# Side-chain swaps in a minibinder against a Mucilaginibacter DUF3859 protein

The target is a DUF3859 domain-containing protein from Mucilaginibacter.

Target sequence: MIKPLSLGVIAFLLLINLRTNAQQTVVHTFEIAEISYGIYTSKTVAKEPMAGSPTGYHNVTDTSVLVKRTQRIPAKLGIQFGAEYKVSADGNSTVPVEVEWVLPAVYDPAKGTTNTSLKYPLAIPANMVNNSSYTLEKKSEVLKGNWVLNIYHDSKIVYSKKFVLY

Starting minibinder: GIDELIAEIEKLMEEIKTASPKERKKYLKKIKKLLKKIKSNKDDSSEVQIKKAEVKAETALFLKNHAPKSEAKEVLRLLQSDKHSFSWKD

A model of the two together, with the target as the first chain:
Amino acid sequence: MIKPLSLGVIAFLLLINLRTNAQQTVVHTFEIAEISYGIYTSKTVAKEPMAGSPTGYHNVTDTSVLVKRTQRIPAKLGIQFGAEYKVSADGNSTVPVEVEWVLPAVYDPAKGTTNTSLKYPLAIPANMVNNSSYTLEKKSEVLKGNWVLNIYHDSKIVYSKKFVLY
Amino acid sequence: GIDELIAEIEKLMEEIKTASPKERKKYLKKIKKLLKKIKSNKDDSSEVQIKKAEVKAETALFLKNHAPKSEAKEVLRLLQSDKHSFSWKD
């Protein structure tokens, strides 16, 4: 006579398979894929007012073009570096993220030596190329050392890239 | 405030889906003006910054799907920032 336990194991395995399939279907809706990284060039096409910026303005630029694929960046005024990526997501969706640049430690007479973390919200449209980059526009930004680009989704890192400015 | 501006942009995007090319160009000019008002909003709160990011991405995706690149270029330029850009790379 077959034991009743065998029926319970079969039912349990079937329930696991159903939940596993449903979870896999839901979970595969978001991926971030690096396209390139390194040094880019772009052209400024306008300056527009920007409250809170050091100059009161920001540069509006054309599409960035990859110059060199490298994580080693010359620390000089005007250099632009970062990453290009795509998000694979369902349909016509946007993905909310937070972008962070972690700069090397900077001495401030009032605050001492501290690392700067520059965070800002961003939304990433699905299936479009996105470029997150930093341009050294002021001498105070020309900092040798480790610069880290982090992208967070739901408070978890989904992309991280380290650059060494020399 | 900003919610009313965003709602108006979304309404115009919906109208573009069935618009003639002449009407689409008119609506894109209106969206451009609304985006300029959003960019000039000086509220630095996290809530407003998130809403600005979301409408930029929504508009970029809409332009890719519903407007010729030649007509969308001026609006797409307003969506760019000093640390982030969108493009239609093939």

Every structure and every effect on binding described here comes from computation, not from experiment.

1. What does S87I, in the binder's strand, do to the starting design? It is predicted to boost binding. Ser87 forms a backbone hydrogen bond with the target's Val129. Isoleucine keeps that bond and adds side-chain contact with the target's Val129 and Thr63. The gain probably comes from covering these residues with a nonpolar, branched side chain that also suits a strand. This candidate becomes the working design.

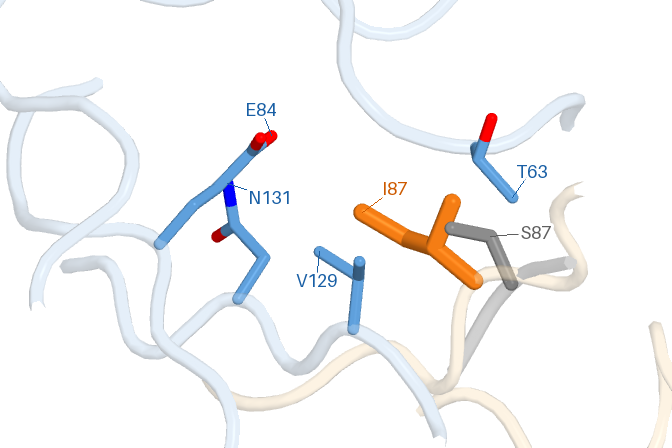
S87I near the target's Thr63, Glu84, Val129 and Asn131, with the old side chain gray, the new one orange and target residues blue. The close-ups each come from a single predicted structure, whose polar contacts are dashed; the text goes by what most predictions agree on, which may be fewer bonds.

2. How do A60E and L61R fare together in the binder's third helix? The pair ranks far lower than the working design. Ala60 rests against the target's Met128, and Leu61 against its Asn92 and Ser93. After the swaps, the complex cannot be modelled reliably. Long, charged side chains may fit poorly where nonpolar ones lay, though either swap could be responsible.

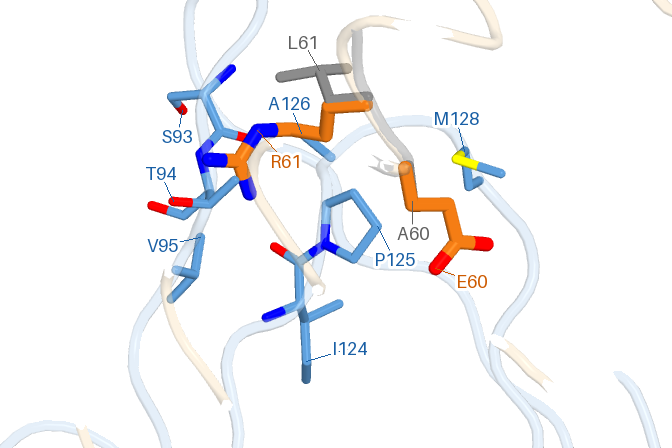
A60E and L61R, overlaid on the earlier design's pose, near the target's Ser93, Thr94, Pro125 and Met128.

3. What follows from E58W, in the same helix? It is predicted to diminish binding sharply. Glu58 only grazes the target's Thr94, yet with tryptophan there the binder has no dependable placement. The bulk or the lost charge may matter, but so slight a contact does not explain the result.

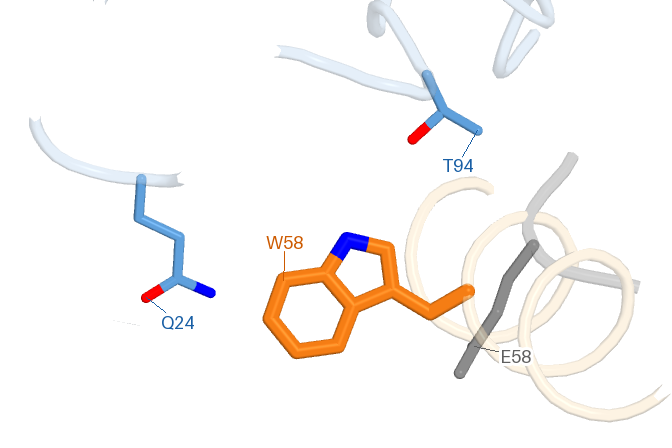
E58W with the target's Gln24 and Thr94.

4. Can glutamine stand in for histidine in the binder's strand, as H84Q? The swap is predicted to be strongly deleterious. His84 nestles against the target's Leu122, Asn130 and Asn131, hydrogen bonding to Asn130, Ser132 and the Asn131 backbone. Glutamine retains only Ser132 as a partner. The binder's Ala60 also leaves the target's Met128, and its Lys83 loses a backbone bond to the target's Ser133. A flexible amide seems unable to match the ring's combination of shape and hydrogen bonding.

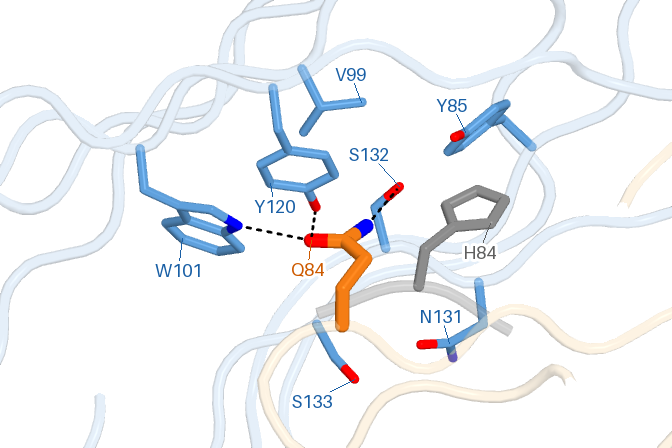
H84Q among the target's Tyr85, Tyr120, Asn131, Ser132 and Ser133.

5. What if H84Q comes with a second strand swap, I87V? This candidate also ranks far lower. Val87 preserves the contacts of isoleucine. Gln84 now touches the target's Leu122 and hydrogen bonds to its Asn130 and Ala123 backbone, but lacks histidine's bonds to Asn131 and Ser132. The binder's Lys83 parts from the target's Ser133 and Tyr134, and its Lys89 from Val129. Since H84Q is costly alone, it is the likelier cause.

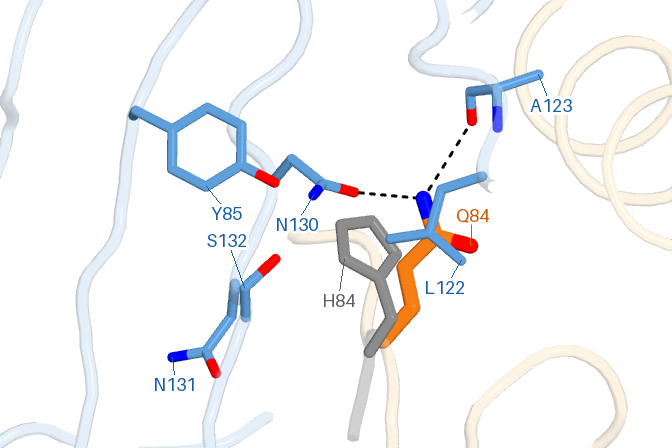
H84Q, from the candidate that also carries I87V, with the target's Leu122, Ala123, Asn130, Asn131 and Ser132.

6. How does the binder respond to K83H and W88H, in the loops flanking its strand? It is predicted to bind much more weakly. Lys83 lies along the target's Tyr120 and Tyr134 and makes a backbone bond to Ser133, while Trp88 brushes the target's Met128. With both replaced, no trustworthy complex emerges. Histidine has neither lysine's reach nor tryptophan's broad surface, but the two effects cannot be separated.

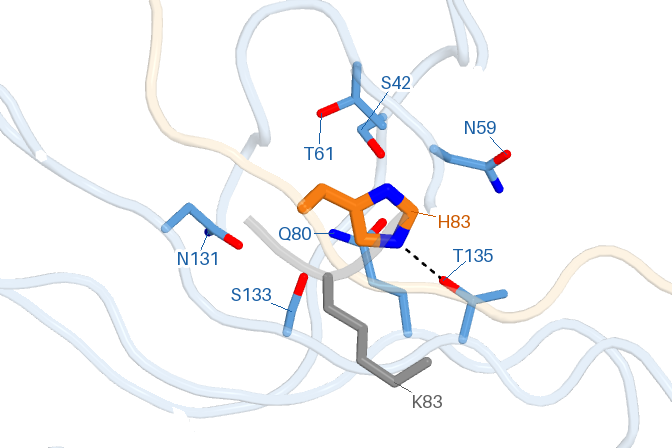
K83H, from the candidate that also carries W88H, with the target's Gln80, Asn131, Ser133 and Thr135.

7. And K83M by itself, in the loop leading into the strand? The predicted loss of binding is large. Methionine keeps lysine's contacts with the target's Tyr120, Tyr134 and Ser133 and also reaches Trp101. The binder's Ile87 gains contact with the target's Asn131, while its Lys64 loses a hydrogen bond to the target's Asn127 backbone. These changes hardly account for the drop. Lysine's positive charge may matter, perhaps through attraction to the aromatic rings.

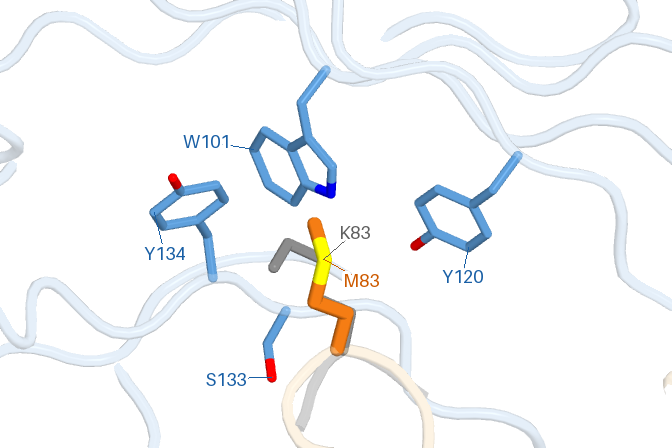
K83M beside the target's Trp101, Tyr120, Ser133 and Tyr134.

8. What is the effect of F86N, in the middle of the binder's strand? It ranks far below the working design. Phe86 leans on the target's Pro125, a natural partner for an aromatic ring. With asparagine, the binder's position becomes uncertain. A small polar group probably cannot replace that nonpolar surface, and asparagine is also less inclined to form a strand.

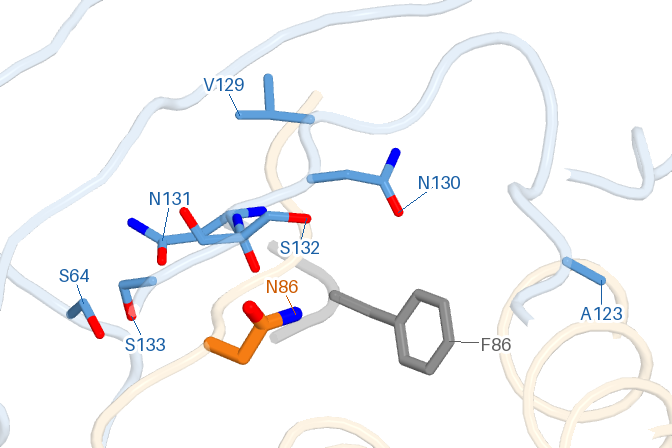
F86N, overlaid on the earlier design's pose, near the target's Ala123, Val129, Asn130 and Asn131.

9. What happens with L61F in the third helix and K89E in the loop after the strand? Together they are predicted to be beneficial. Leu61 touches the target's Asn92 and Ser93, whereas Phe61 spans Ser93, Pro125 and Asn127 and hydrogen bonds to Asn127 through its backbone. Nearby, the binder's Ala60 gains contact with the target's Pro125, and its Lys64 and Asn65 make new contacts with Asn127. Glu89 touches the target's Val129 just as lysine does. A better-seated helix is a plausible explanation, although neither swap is tested alone. Both join S87I in the working design.

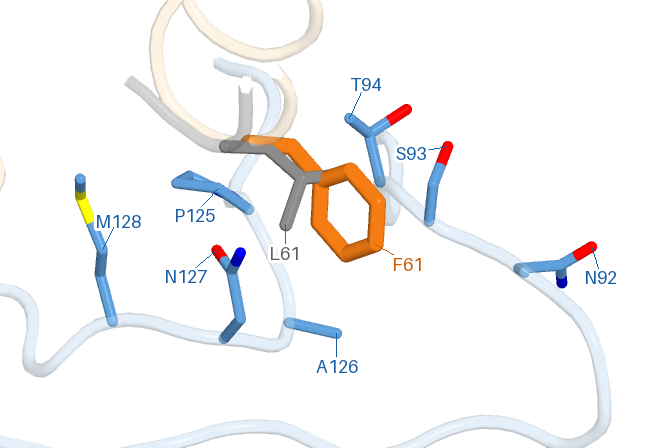
L61F, from the candidate that also carries K89E, with the target's Asn92, Ser93, Pro125 and Asn127.

10. How does the updated design take Q49W in the third helix plus I87Y in the strand? The combination is predicted to diminish binding greatly. Gln49 skims the target's Pro121, while tryptophan lies against Tyr120 and Pro121 and bonds to the Pro121 backbone. Tyr87 keeps isoleucine's contacts with the target's Val129, touches Thr63 and hydrogen bonds to Glu84. Elsewhere, the binder's Lys36 forms a salt bridge with the target's Glu48, but its Asp82 nears the like-charged Glu137 of the target. The binder's Phe61 also loses the target's Pro125 and Asn127, suggesting that the local gains come at the expense of the helix's fit.

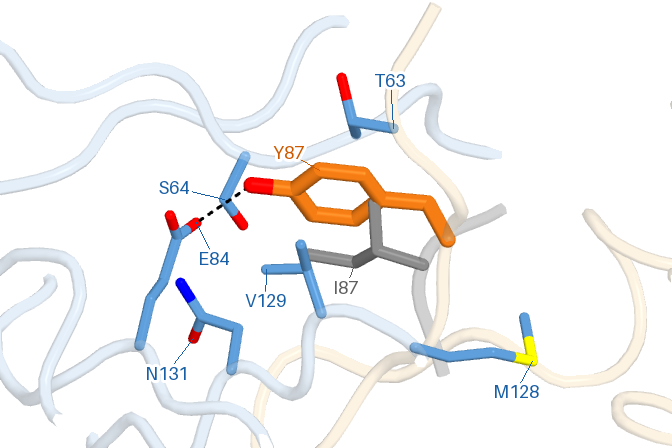
I87Y, from the candidate that also carries Q49W, with the target's Thr63, Glu84, Val129 and Asn131.

11. Where does D82F, in the loop before the strand, leave the binder? It ranks far lower. Asp82 has only a glancing contact with the target's Ser133, and the phenylalanine version yields no reliable complex. The contacts offer little explanation, though aspartate may help shape the loop that presents the strand.

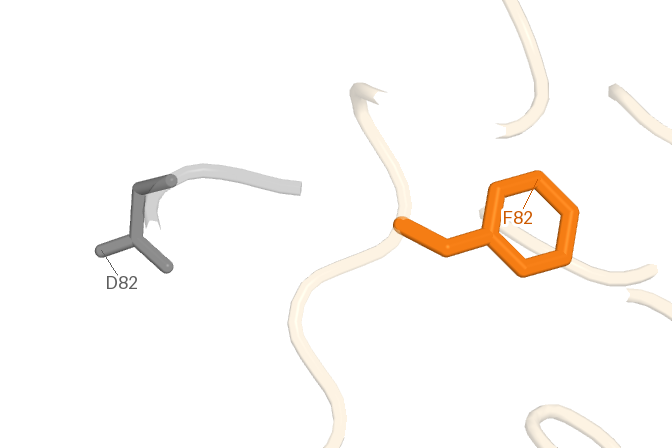
D82F, overlaid on the earlier design's pose, with no target residue near enough to be drawn.

12. What does E54Y do in the third helix? This candidate is predicted to bind far more weakly. Glu54 lies at the fringe of the target's Ala123, and tyrosine merely grazes Ala123 and Thr94. Meanwhile, the binder's Phe61 comes away from the target's Pro125 and Asn127. The ring gains almost nothing locally and may nudge the helix out of place.

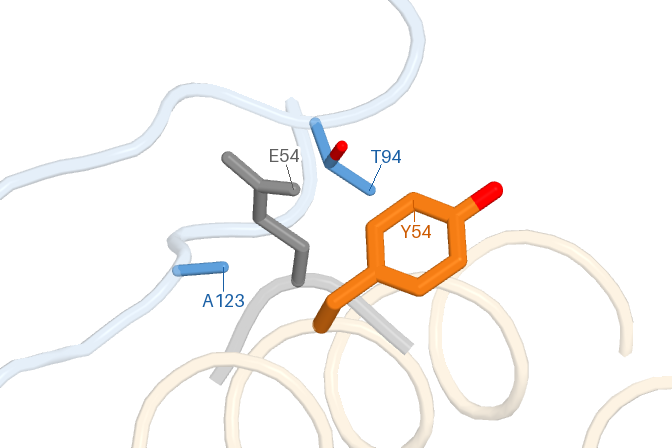
E54Y beside the target's Thr94 and Ala123.

13. Does the picture change when E54Y is joined by R77K in the fourth helix? No, the pair is predicted to be strongly deleterious too. Tyr54 again makes only marginal contact. Arg77 brushes the target's Val45 and Val60, and lysine brushes Asp62 instead. The binder's Phe61 and Lys64 both lose hydrogen bonds to the target's Asn127. E54Y is damaging alone, so this says little about lysine at position 77.

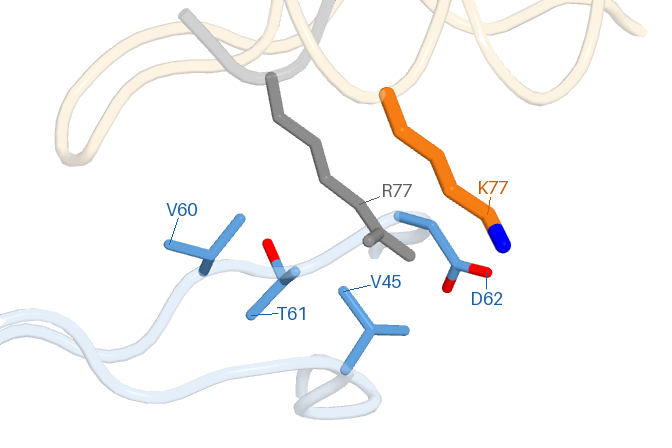
R77K, from the candidate that also carries E54Y, near the target's Val45, Val60, Thr61 and Asp62.

14. How does A53E, in the third helix, compare with the working design? Predicted binding falls steeply. Ala53 sits against the target's Leu122. Glutamate keeps that contact but brings a longer, charged side chain to a nonpolar neighbor, and the binder's Phe61 loses the target's Pro125 and Asn127. The site may be too tight for it.

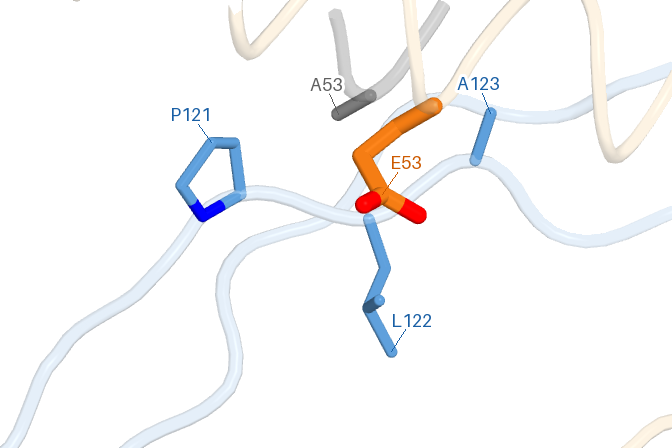
A53E with the target's Pro121, Leu122 and Ala123.

15. What about a nonpolar swap at the same position, A53L? It too ranks far lower. Leucine touches the target's Pro121 as well as Leu122, and the binder's Glu58 and Ile87 pick up the target's Thr94 and Thr63, respectively. However, the binder's Ile50 loses Pro121, and its Phe61 loses both Pro125 and the bond to Asn127. Because a charged and a nonpolar replacement are both unfavorable, size is the likely problem: alanine seems to let the helix lie close.

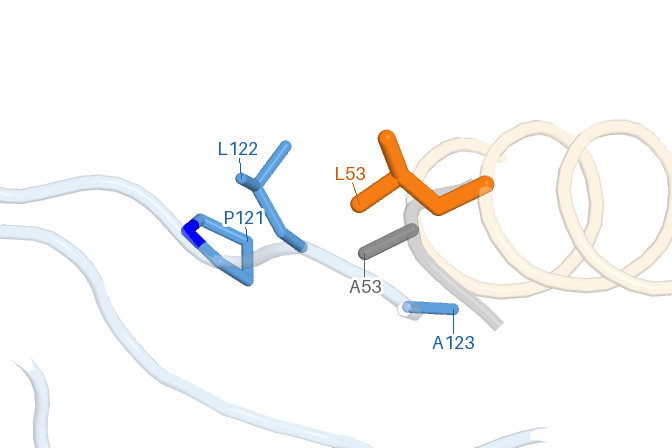
A53L with the target's Pro121, Leu122 and Ala123.

16. What comes of R77Y in the fourth helix with I87F in the strand? The pair is predicted to diminish binding markedly. Tyr77 settles against the target's Val45, Val60 and Asp62, where arginine makes only faint contact. Phe87 keeps the backbone bond to the target's Val129 and spreads onto Thr63, Ser64 and Asn131. Yet the binder's Phe61 again loses the target's Pro125 and Asn127. Either ring, or both, may shift the binder away from that loop.

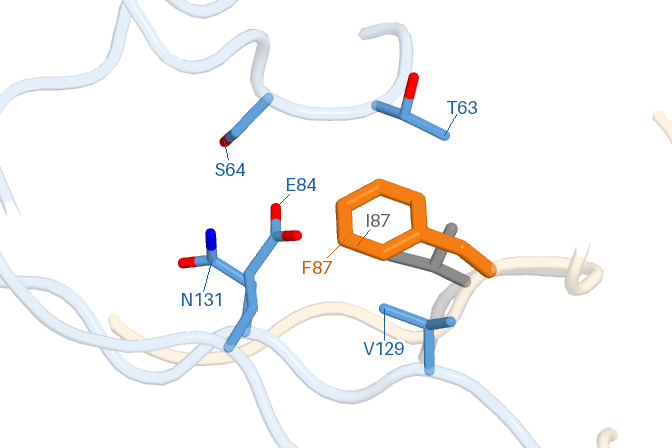
I87F, from the candidate that also carries R77Y, with the target's Thr63, Ser64, Val129 and Asn131.

17. How does H84M fare in the binder's strand? The swap is predicted to be highly deleterious, and the resulting complex is too uncertain to interpret. Methionine offers nonpolar bulk but cannot reproduce histidine's hydrogen bonds to the target's Asn130, Asn131 and Ser132. Together with the glutamine result, this suggests that the site needs both a compact ring and its polar atoms.

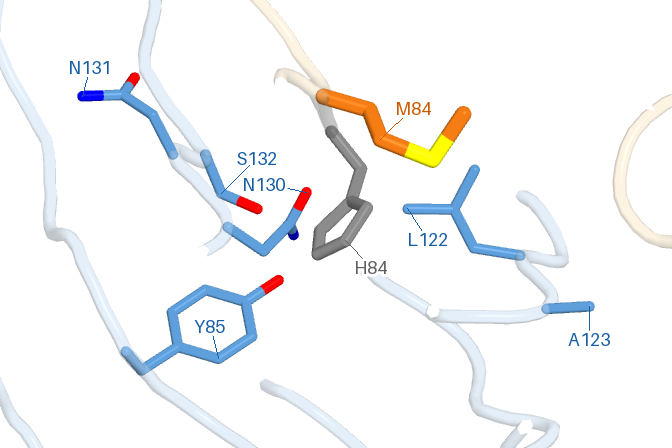
H84M among the target's Tyr85, Leu122, Asn130, Asn131 and Ser132.

The best design overall is candidate 9, which carries S87I, L61F and K89E. It ranks far higher than the starting design, and its interface is predicted with confidence.

Final sequence: GIDELIAEIEKLMEEIKTASPKERKKYLKKIKKLLKKIKSNKDDSSEVQIKKAEVKAETAFFLKNHAPKSEAKEVLRLLQSDKHSFIWED

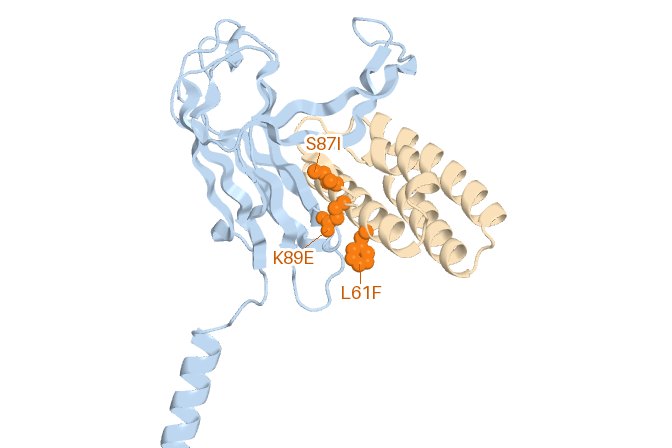
The whole final complex, with the target pale blue, the binder pale orange and side chains that differ from the start shown as orange spheres.

What does this target want from a binder? The predictions favor a short strand and adjoining loop that pair, backbone to backbone, with the target's Val129, Asn131 and Ser133. Along this stretch they favor lysine at binder position 83 against the target's tyrosines, histidine at 84 for its hydrogen bonds, phenylalanine at 86 against Pro125, and a medium-sized nonpolar residue, isoleucine, at 87 against Val129.

They also favor a helix lying close along the target from Pro121 to Met128. The binder's Ile50 covers Pro121, and small alanines at 53, 57 and 60 allow a close approach, with the clearest evidence at 53. The binder's Phe61, which arrives together with Glu89, meets the target's Pro125 and Asn127, and its Lys64 and Asn65 add hydrogen bonds to Asn127.

The predictions disfavor enlarging Ala53, replacing Lys83, His84 or Phe86, and putting aromatic rings at the peripheral acidic positions 54, 58 and 82. Charges at 60 and 61, and rings at 49, 77 and 87, are suspect but appear only in paired swaps. Extra local contact is a poor guide here, since several candidates gain it and still rank far lower, often as the binder's Phe61 slips from the target's Pro125 and Asn127.